# Fitting a nanobody to a helical face of a PilT protein domain

An arginine sits among leucine, methionine and phenylalanine side chains on a largely helical face of the target, a PilT protein domain protein from Acidobacteriota. The binder is a 113-residue nanobody. Structures and binding outcomes here are all computed predictions, with no measured affinities behind them.

Target sequence: MSRIFWDTNVFIYLFENHAIHQKEAMALRTKMLVRGDELITSWVTVGEIQVQSPRRASIGNYSKYRDVIVQTARVLAFEEVASDRYREVRQLTSVRGPDAMQLACAAAAGVEIFVTNDKKLHGLQVPGIHFIASIASAEHLL

Starting nanobody: DVQLVESGGGLVQPGGSLRLSCAASESNVDTRIYAWYRQGPGEQRELVAVIFLGGGTNYADSVKGRFTISRDNAKNMVYLLMSNLRPEDTAVYYCNRENRGPWGQGTQVTVSS

Predicted complex (target, then binder):
Amino acid sequence: MSRIFWDTNVFIYLFENHAIHQKEAMALRTKMLVRGDELITSWVTVGEIQVQSPRRASIGNYSKYRDVIVQTARVLAFEEVASDRYREVRQLTSVRGPDAMQLACAAAAGVEIFVTNDKKLHGLQVPGIHFIASIASAEHLL
Amino acid sequence: DVQLVESGGGLVQPGGSLRLSCAASESNVDTRIYAWYRQGPGEQRELVAVIFLGGGTNYADSVKGRFTISRDNAKNMVYLLMSNLRPEDTAVYYCNRENRGPWGQGTQVTVSS
């Protein structure tokens, strides 16, 4: 049983039709359910969903995605420990903005895998995160 | 917060079929992820099937090809259609939102000749 952090786009792939990545997200979630792994994310995810598409920002769609995320995952707040980890992320990497906050929250919680298809993040070493991996790689690692 | 009530279990012969129902106290079941689990005597509860927000489904290997999860948003129902039942399918069956809430009483399925 592991703690697995999903970034925003992994949830979007799970929720929305994408020829390849939706199947990958479904497979990863199914394996996590079989294993009893804990799905973790942050309130940055909830905020980002509405920003990435005006269509998602409509009141009906926002409430739907927020409700599913809160039901599916433990949603972390950006608190004191995460703020210390944010400083480390900004010192150790060139990552900025929402990605740095996501990494900070994951590191503060101590996670086995941070799941993202953002290739810029895959090479990073962040204390508190064992692996940063694509959706497909994360499913293989489990 | 949400209540899920399972029904439709019973005694069936090997090779038979049953449809299990899960009545949700909330509306819009197509906006949630639902799963069926089962627990045999002295066993751990195991995932059987999952239905995702967009309607995609996945199944445990032991039931793939024999069981079908579905939902009816108008009726606030989630279903598990079980076909070609085997004695090893004997268990209490539960529906849940991804193992993240209180469990209902479940519905007993017994496959016996």

Numbering runs sequentially along each chain, without an antibody scheme. That arginine is the target's Arg29, initially salt-bridged to the binder's Glu98 in CDR3. In CDR2, Phe52 lies against the target's Leu14, Met26 and Arg29, and Leu53 against its Phe15, Tyr65 and Val68.

Every replacement is made in the binder. Each mutant is built from and compared with the current lead, initially the starting nanobody.

## Thr31 to Arg, Ile33 to Phe

Problem: Give a verdict on these CDR1 replacements: tighter, looser or unchanged predicted binding?

Solution: Far looser. Thr31 rests against the target's Lys64; arginine keeps that contact, hydrogen-bonds to Ser63 and salt-bridges to Asp67. Phe33 presses on the target's Leu14, Phe15, Val68 and Thr72, where isoleucine makes only glancing contact. However, the binder's Glu98 and Arg100 stop packing on Thr72, so the added bulk may displace CDR3.

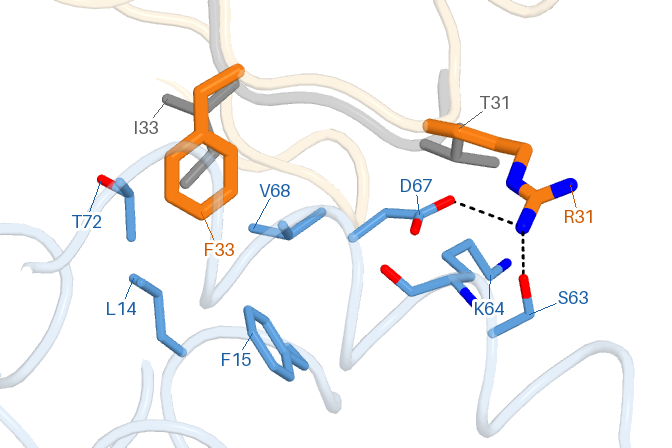
Thr31 to Arg and Ile33 to Phe near the target's Phe15, Lys64 and Asp67, with old side chains gray, new ones orange and target residues blue. The close-ups each come from a single predicted structure, whose polar contacts are dashed; a bond that most other predictions lack is treated as absent in the text.

## Asn58 to Tyr, Arg100 to Glu

Problem: Is this mutant predicted to bind worse than the current lead?

Solution: Yes, far worse. Asn58 in CDR2 normally hydrogen-bonds to the target's Thr30, while Arg100 in CDR3 lies along Gln71 and Thr72 and bonds to the Gln71 backbone. The mutant cannot be placed reliably, so either the bulky ring or the charge reversal could be responsible.

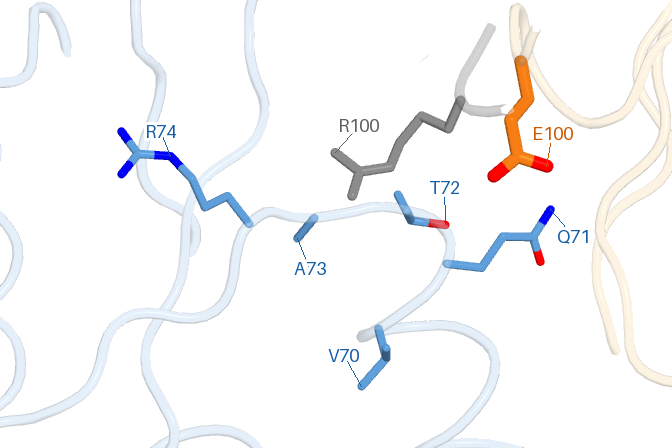
Arg100 to Glu, with the target's Gln71, Thr72 and Arg74.

## Arg32 to Tyr, Gly56 to Ala

Problem: Determine whether this mutant retains, exceeds or falls short of the current lead's predicted binding.

Solution: It roughly retains it. In CDR1, Tyr32 trades arginine's salt bridge with the target's Asp67 for packing on Asp67 and Val68. In CDR2, Ala56 reaches the target's Met26, which glycine only brushes. Gains and losses may cancel, and the lead stays.

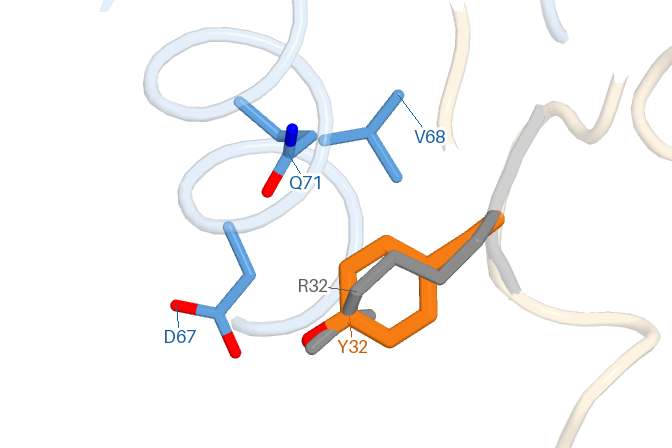
Arg32 to Tyr beside the target's Asp67 and Val68.

## Asn99 to Pro

Problem: Is the nanobody a worse binder in the model after this replacement?

Solution: Yes, it is predicted to bind worse. Asn99 in CDR3 has no lasting partner, whereas proline meets the target's Gln71. But the target's Thr72 loses its hydrogen bond with Glu98 and its packing with Arg100. Proline restricts the backbone, perhaps pulling these neighbours out of position.

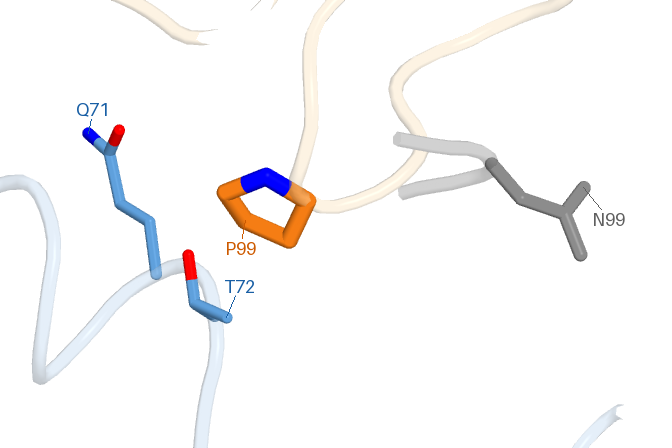
Asn99 to Pro near the target's Gln71 and Thr72, with the old binder laid onto the new pose.

## Arg100 to His

Problem: Is this replacement a predicted upgrade?

Solution: No, more of a sidegrade, so arginine stays. The shorter histidine only grazes the target's Gln71 and Thr72 and loses the hydrogen bond to the Gln71 backbone. Those arginine contacts apparently contribute little in this design.

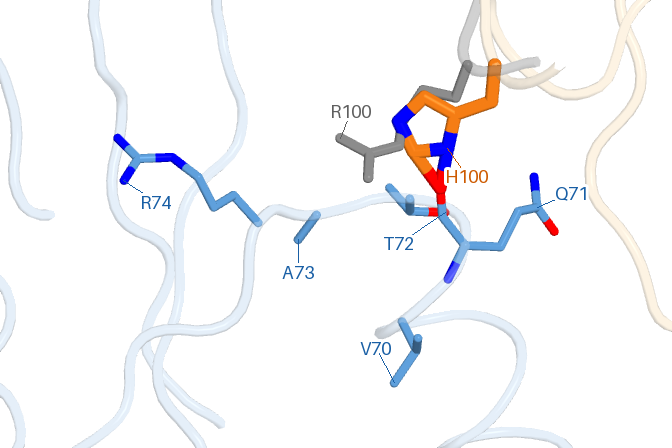
Arg100 to His beside the target's Gln71 and Thr72.

## Ile33 to Tyr, Leu53 to Phe

Problem: Is predicted binding tighter, looser or the same with this pair?

Solution: Looser. Unlike isoleucine, Tyr33 packs firmly on the target's Leu14, Phe15, Val68 and Thr72, and it gains a backbone-mediated hydrogen bond with Gln71. Phe53 keeps leucine's partners and adds the target's Lys64. The contacts do not explain the decline, though two rings may crowd the same patch.

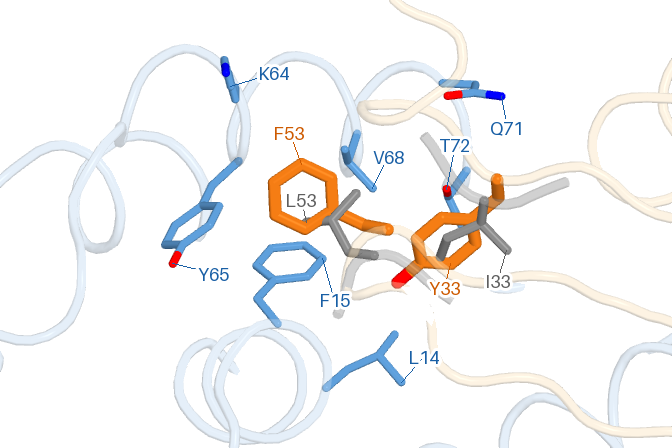
Ile33 to Tyr and Leu53 to Phe around the target's Phe15, Tyr65 and Val68.

## Thr31 to Arg, Asn58 to Phe

Problem: Is this mutant expected to bind worse than the current lead?

Solution: Yes, far worse. The original residues touch the target's Lys64 and Thr30, respectively, but the mutant has no dependable pose. Arginine at 31 and a ring at 58 have each appeared in another poor pairing, making both suspect.

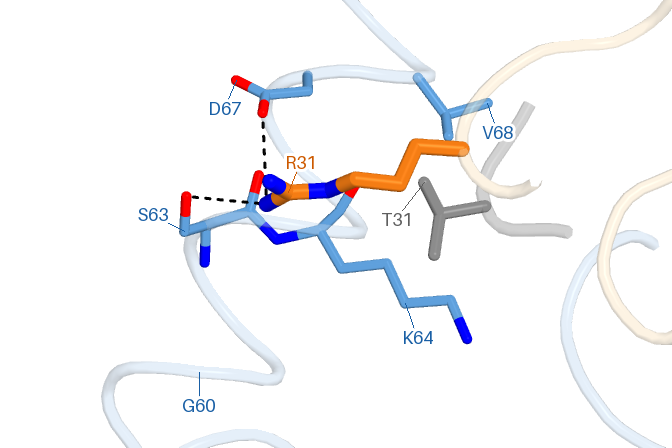
Thr31 to Arg, with the target's Ser63, Lys64 and Asp67.

## Asn58 to Gly, Glu98 to Gly

Problem: Does this mutant retain, exceed or fall short of the lead's predicted binding?

Solution: It exceeds it and becomes the current lead. Gly58 gives up the hydrogen bond to the target's Thr30. Gly98 gives up the Arg29 salt bridge, the Thr72 hydrogen bond and packing on the target's Leu33. The binder's Asn99 now meets that leucine, while Arg100 loses its bond to the Gln71 backbone. Burying polar groups costs them their water, so removing them, or freeing the backbone, may outweigh the lost bonds. Neither glycine can be credited separately.

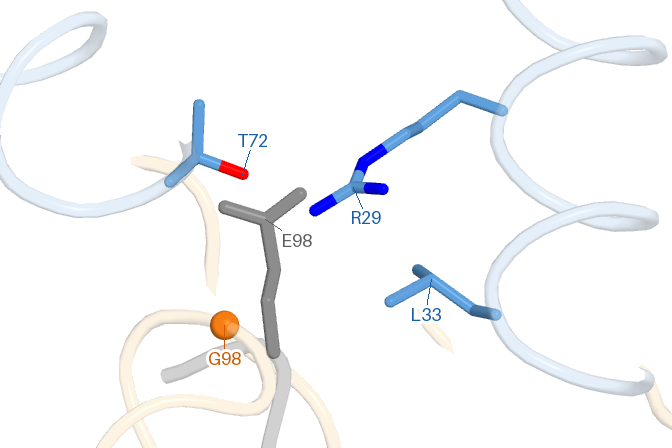
Glu98 to Gly near the target's Arg29, Leu33 and Thr72.

## Arg32 to Tyr

Problem: Does this replacement alone make the current lead a worse binder in the model?

Solution: No, it is predicted to bind better, and Tyr32 is carried forward. The salt bridge to the target's Asp67 gives way to packing on Val68, and the binder's Arg100 settles against Gln71. Covering a nonpolar side chain may be worth more than a surface ion pair. The earlier neutral result involved Ala56 and a different lead, either of which could mask the benefit.

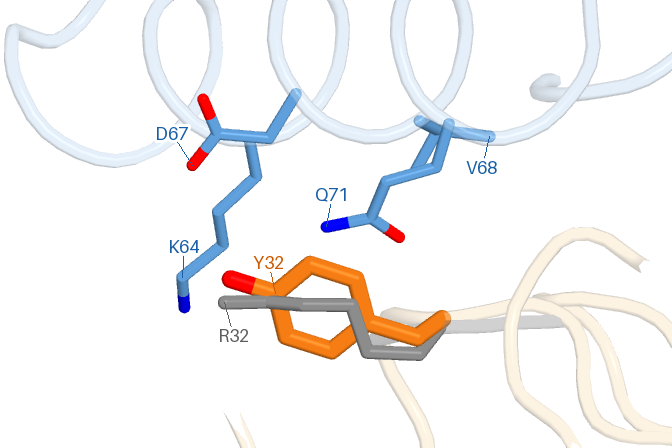
Arg32 to Tyr among the target's Asp67, Val68 and Gln71.

## Gly56 to Trp, Gly98 to Glu

Problem: Is this pair a predicted upgrade?

Solution: No, a large downgrade. Trp56 reaches the target's Met26, and Glu98 restores the Arg29 salt bridge and Thr72 contacts that glycine lacks. The binder's Arg97 gains a backbone-mediated bond with Gln71, but Asn99 leaves the target's Leu33 and Arg100 leaves Thr72. Glutamate may seat CDR3 less well, or tryptophan may be too large.

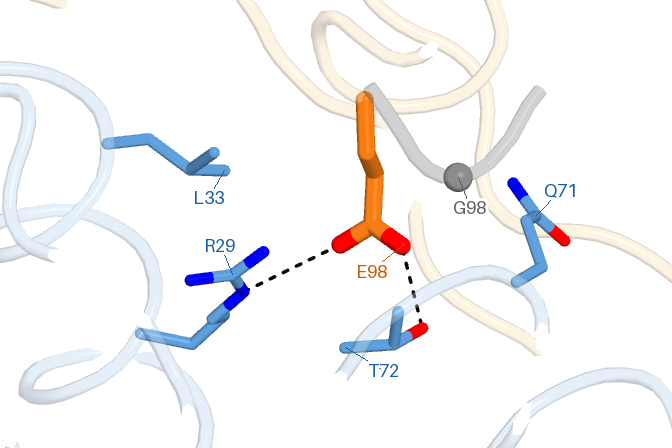
Gly98 to Glu beside the target's Arg29, Leu33 and Thr72.

## Phe52 to Tyr, Arg100 to Gln

Problem: Give a verdict on predicted binding: tighter, looser or the same?

Solution: About the same, so the lead stays. Tyr52 preserves the ring's packing on the target's Leu14, Met26 and Arg29, adding hydrogen bonds to Thr30 and the Met26 and Thr30 backbone. Gln100 exchanges packing on the target's Gln71 and Thr72 for a bond to the Gln71 backbone. The new bonds may merely replace bonds to water.

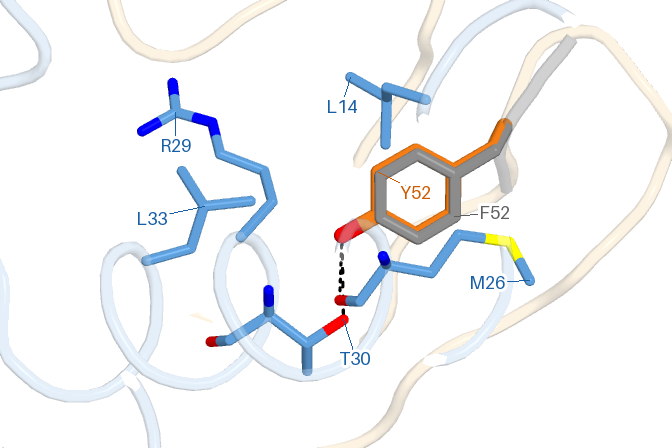
Phe52 to Tyr against the target's Leu14, Met26, Arg29 and Thr30.

## Tyr32 to Phe, Phe52 to Tyr

Problem: Is this mutant predicted to bind worse than the current lead?

Solution: No, it is about equivalent, and the lead is unchanged. Phe32 keeps the target's Val68 and adds Gln71, while Tyr52 again bonds to Met26 and Thr30. Unless opposing effects cancel, the ring seems to matter more than the hydroxyl at both positions.

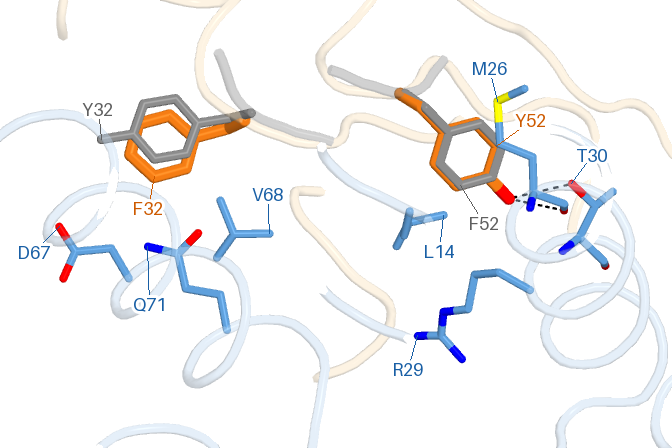
Tyr32 to Phe and Phe52 to Tyr, with the target's Met26, Thr30, Val68 and Gln71.

## Leu53 to Asn, Arg97 to Val

Problem: Determine whether predicted binding matches, exceeds or falls short of the lead's.

Solution: It falls short. Asn53 still touches the target's Phe15 and bonds to its backbone, but loses leucine's contact with Tyr65. In CDR3, Val97 swaps a hydrogen bond to the target's Gln71 for packing. The binder's Ile33 also gains Leu14. A polar amide probably suits the aromatic patch poorly, though the lost Arg97 bond may contribute.

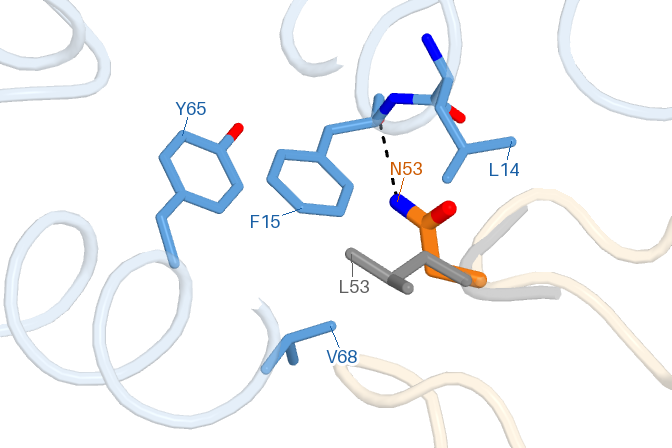
Leu53 to Asn beside the target's Phe15 and Tyr65.

## Thr31 to Arg, Gly56 to Ala

Problem: Is the nanobody expected to be a worse binder after these replacements?

Solution: Yes, much worse. Arg31 rests on the target's Lys64 as threonine does, and Ala56 reaches Met26, but the binder's Tyr32 comes off Val68. Arg31 is the likelier cause, since every mutant carrying it fares far worse and Ala56 appears in a neutral pair. A long, positive side chain beside lysine may unsettle CDR1.

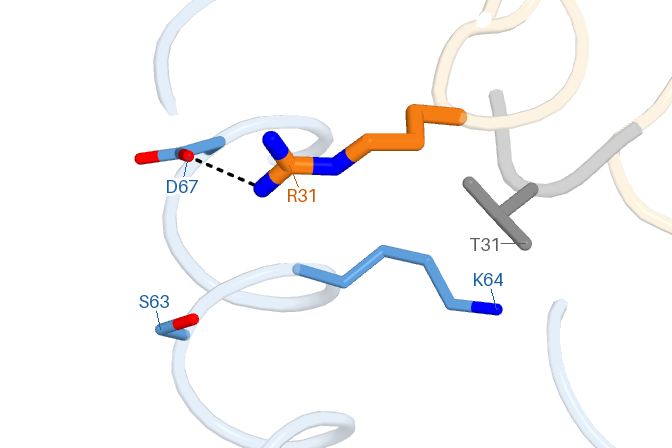
Thr31 to Arg near the target's Ser63, Lys64 and Asp67.

## Arg97 to Gln, Arg100 to Val

Problem: Do these replacements make a predicted upgrade?

Solution: No, a downgrade. Both shorter side chains only skim the target's Gln71, losing Arg97's hydrogen bond and Arg100's packing on Gln71 and Thr72. The binder's Tyr32 also leaves Val68. Both mutants lacking Arg97 decline, which suggests its reach matters, although neither isolates it.

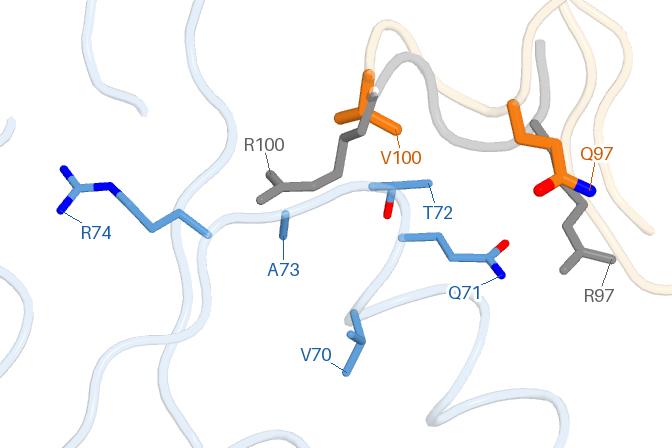
Arg97 to Gln and Arg100 to Val along the target's Gln71 and Thr72.

## Arg100 to Tyr

Problem: Is predicted binding tighter, looser or unchanged?

Solution: Far looser. Tyrosine abandons arginine's packing on the target's Gln71 and Thr72, making only faint contact with Gln71 and Glu38. Histidine and glutamine also give up that packing without an overall penalty, so its loss is an incomplete explanation. The larger, rigid ring may be hard to accommodate.

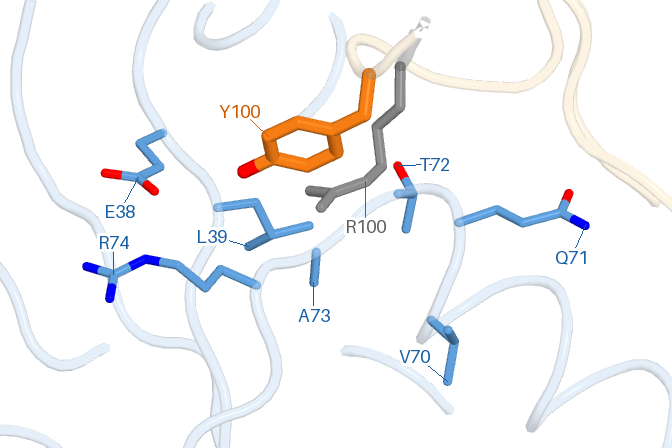
Arg100 to Tyr near the target's Glu38, Gln71 and Thr72.

## Gly54 to Gln, Asn99 to Pro

Problem: Is this mutant predicted to bind worse than the current lead?

Solution: No, it is better, and becomes the current lead. In CDR2, Gly54 has no stable contact, whereas glutamine bonds to the target's Phe15 backbone and rests on Gln22. Pro99 packs on Thr72 in place of asparagine's contact with the target's Leu33. The binder's Arg100 leaves Thr72, pairs backbone to backbone with Gln71, bonds to the Ala73 backbone and lies against Arg74. Proline, unfavorable beside Glu98, may shape the loop usefully beside Gly98, but Gln54 could also account for the gain.

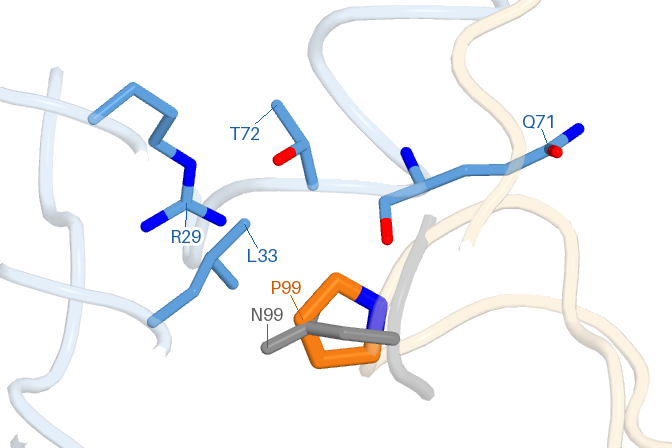
Asn99 to Pro near the target's Leu33, Gln71 and Thr72.

## Gln54 to Arg, Gly58 to Ile

Problem: Does this mutant retain, exceed or fall short of the lead's predicted binding?

Solution: It falls far short. The lead has Gln54 against the target's Phe15 and Gln22, and Gly58 just grazing Thr30; the mutant finds no convincing pose. Every mutant with a bulky residue at 58 shares this result, suggesting little room there, though Arg54 may also interfere.

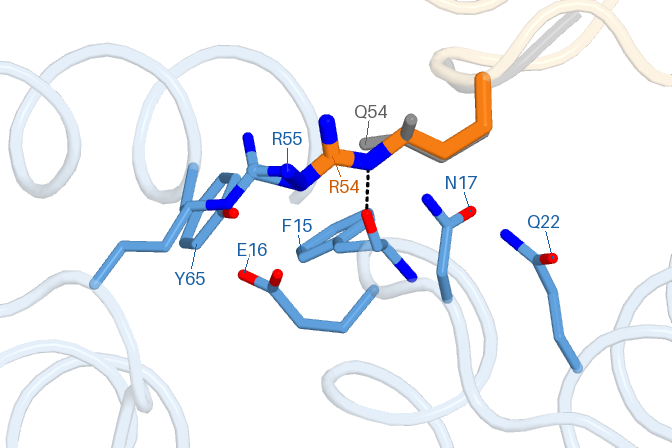
Gln54 to Arg, with the target's Phe15, Asn17 and Gln22.

## The final design

The best design carries Arg32 to Tyr, Gly54 to Gln, Asn58 to Gly, Glu98 to Gly and Asn99 to Pro. Its interface is confidently modelled, and it is predicted to bind far better than the starting nanobody.

Final sequence: DVQLVESGGGLVQPGGSLRLSCAASESNVDTYIYAWYRQGPGEQRELVAVIFLQGGTGYADSVKGRFTISRDNAKNMVYLLMSNLRPEDTAVYYCNRGPRGPWGQGTQVTVSS

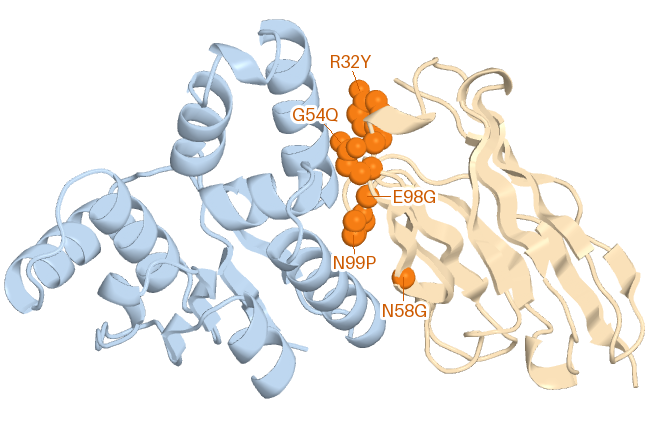
The final complex, with the target pale blue, the binder pale orange and side chains that differ from the start as orange spheres.

## What this target wants

The predictions favor a nonpolar centre: an aromatic ring at binder position 52 against the target's Leu14, Met26 and Arg29, Leu53 against Phe15, Tyr65 and Val68, and another ring at 32 over Val68. Ile33 also meets Val68, while Leu47 and Val50 cover the target's Leu33 and its neighbours.

Around that centre, they favor the small Thr31 by the target's Lys64, Gln54 reaching the Phe15 backbone, and glycine at 58. In CDR3, Arg97 bonds to the target's Gln71, and Gly98 and Pro99 precede Arg100 and Gly101, whose backbones pair with that glutamine. Several of these preferences rest on paired replacements.

The predictions disfavor tyrosine at 100 and, less certainly, arginine at 31, rings at 33, a polar residue at 53 and bulk at 58. Salt bridges to the target's Arg29 and Asp67 appear dispensable: a well-seated loop seems to matter more here than added contacts.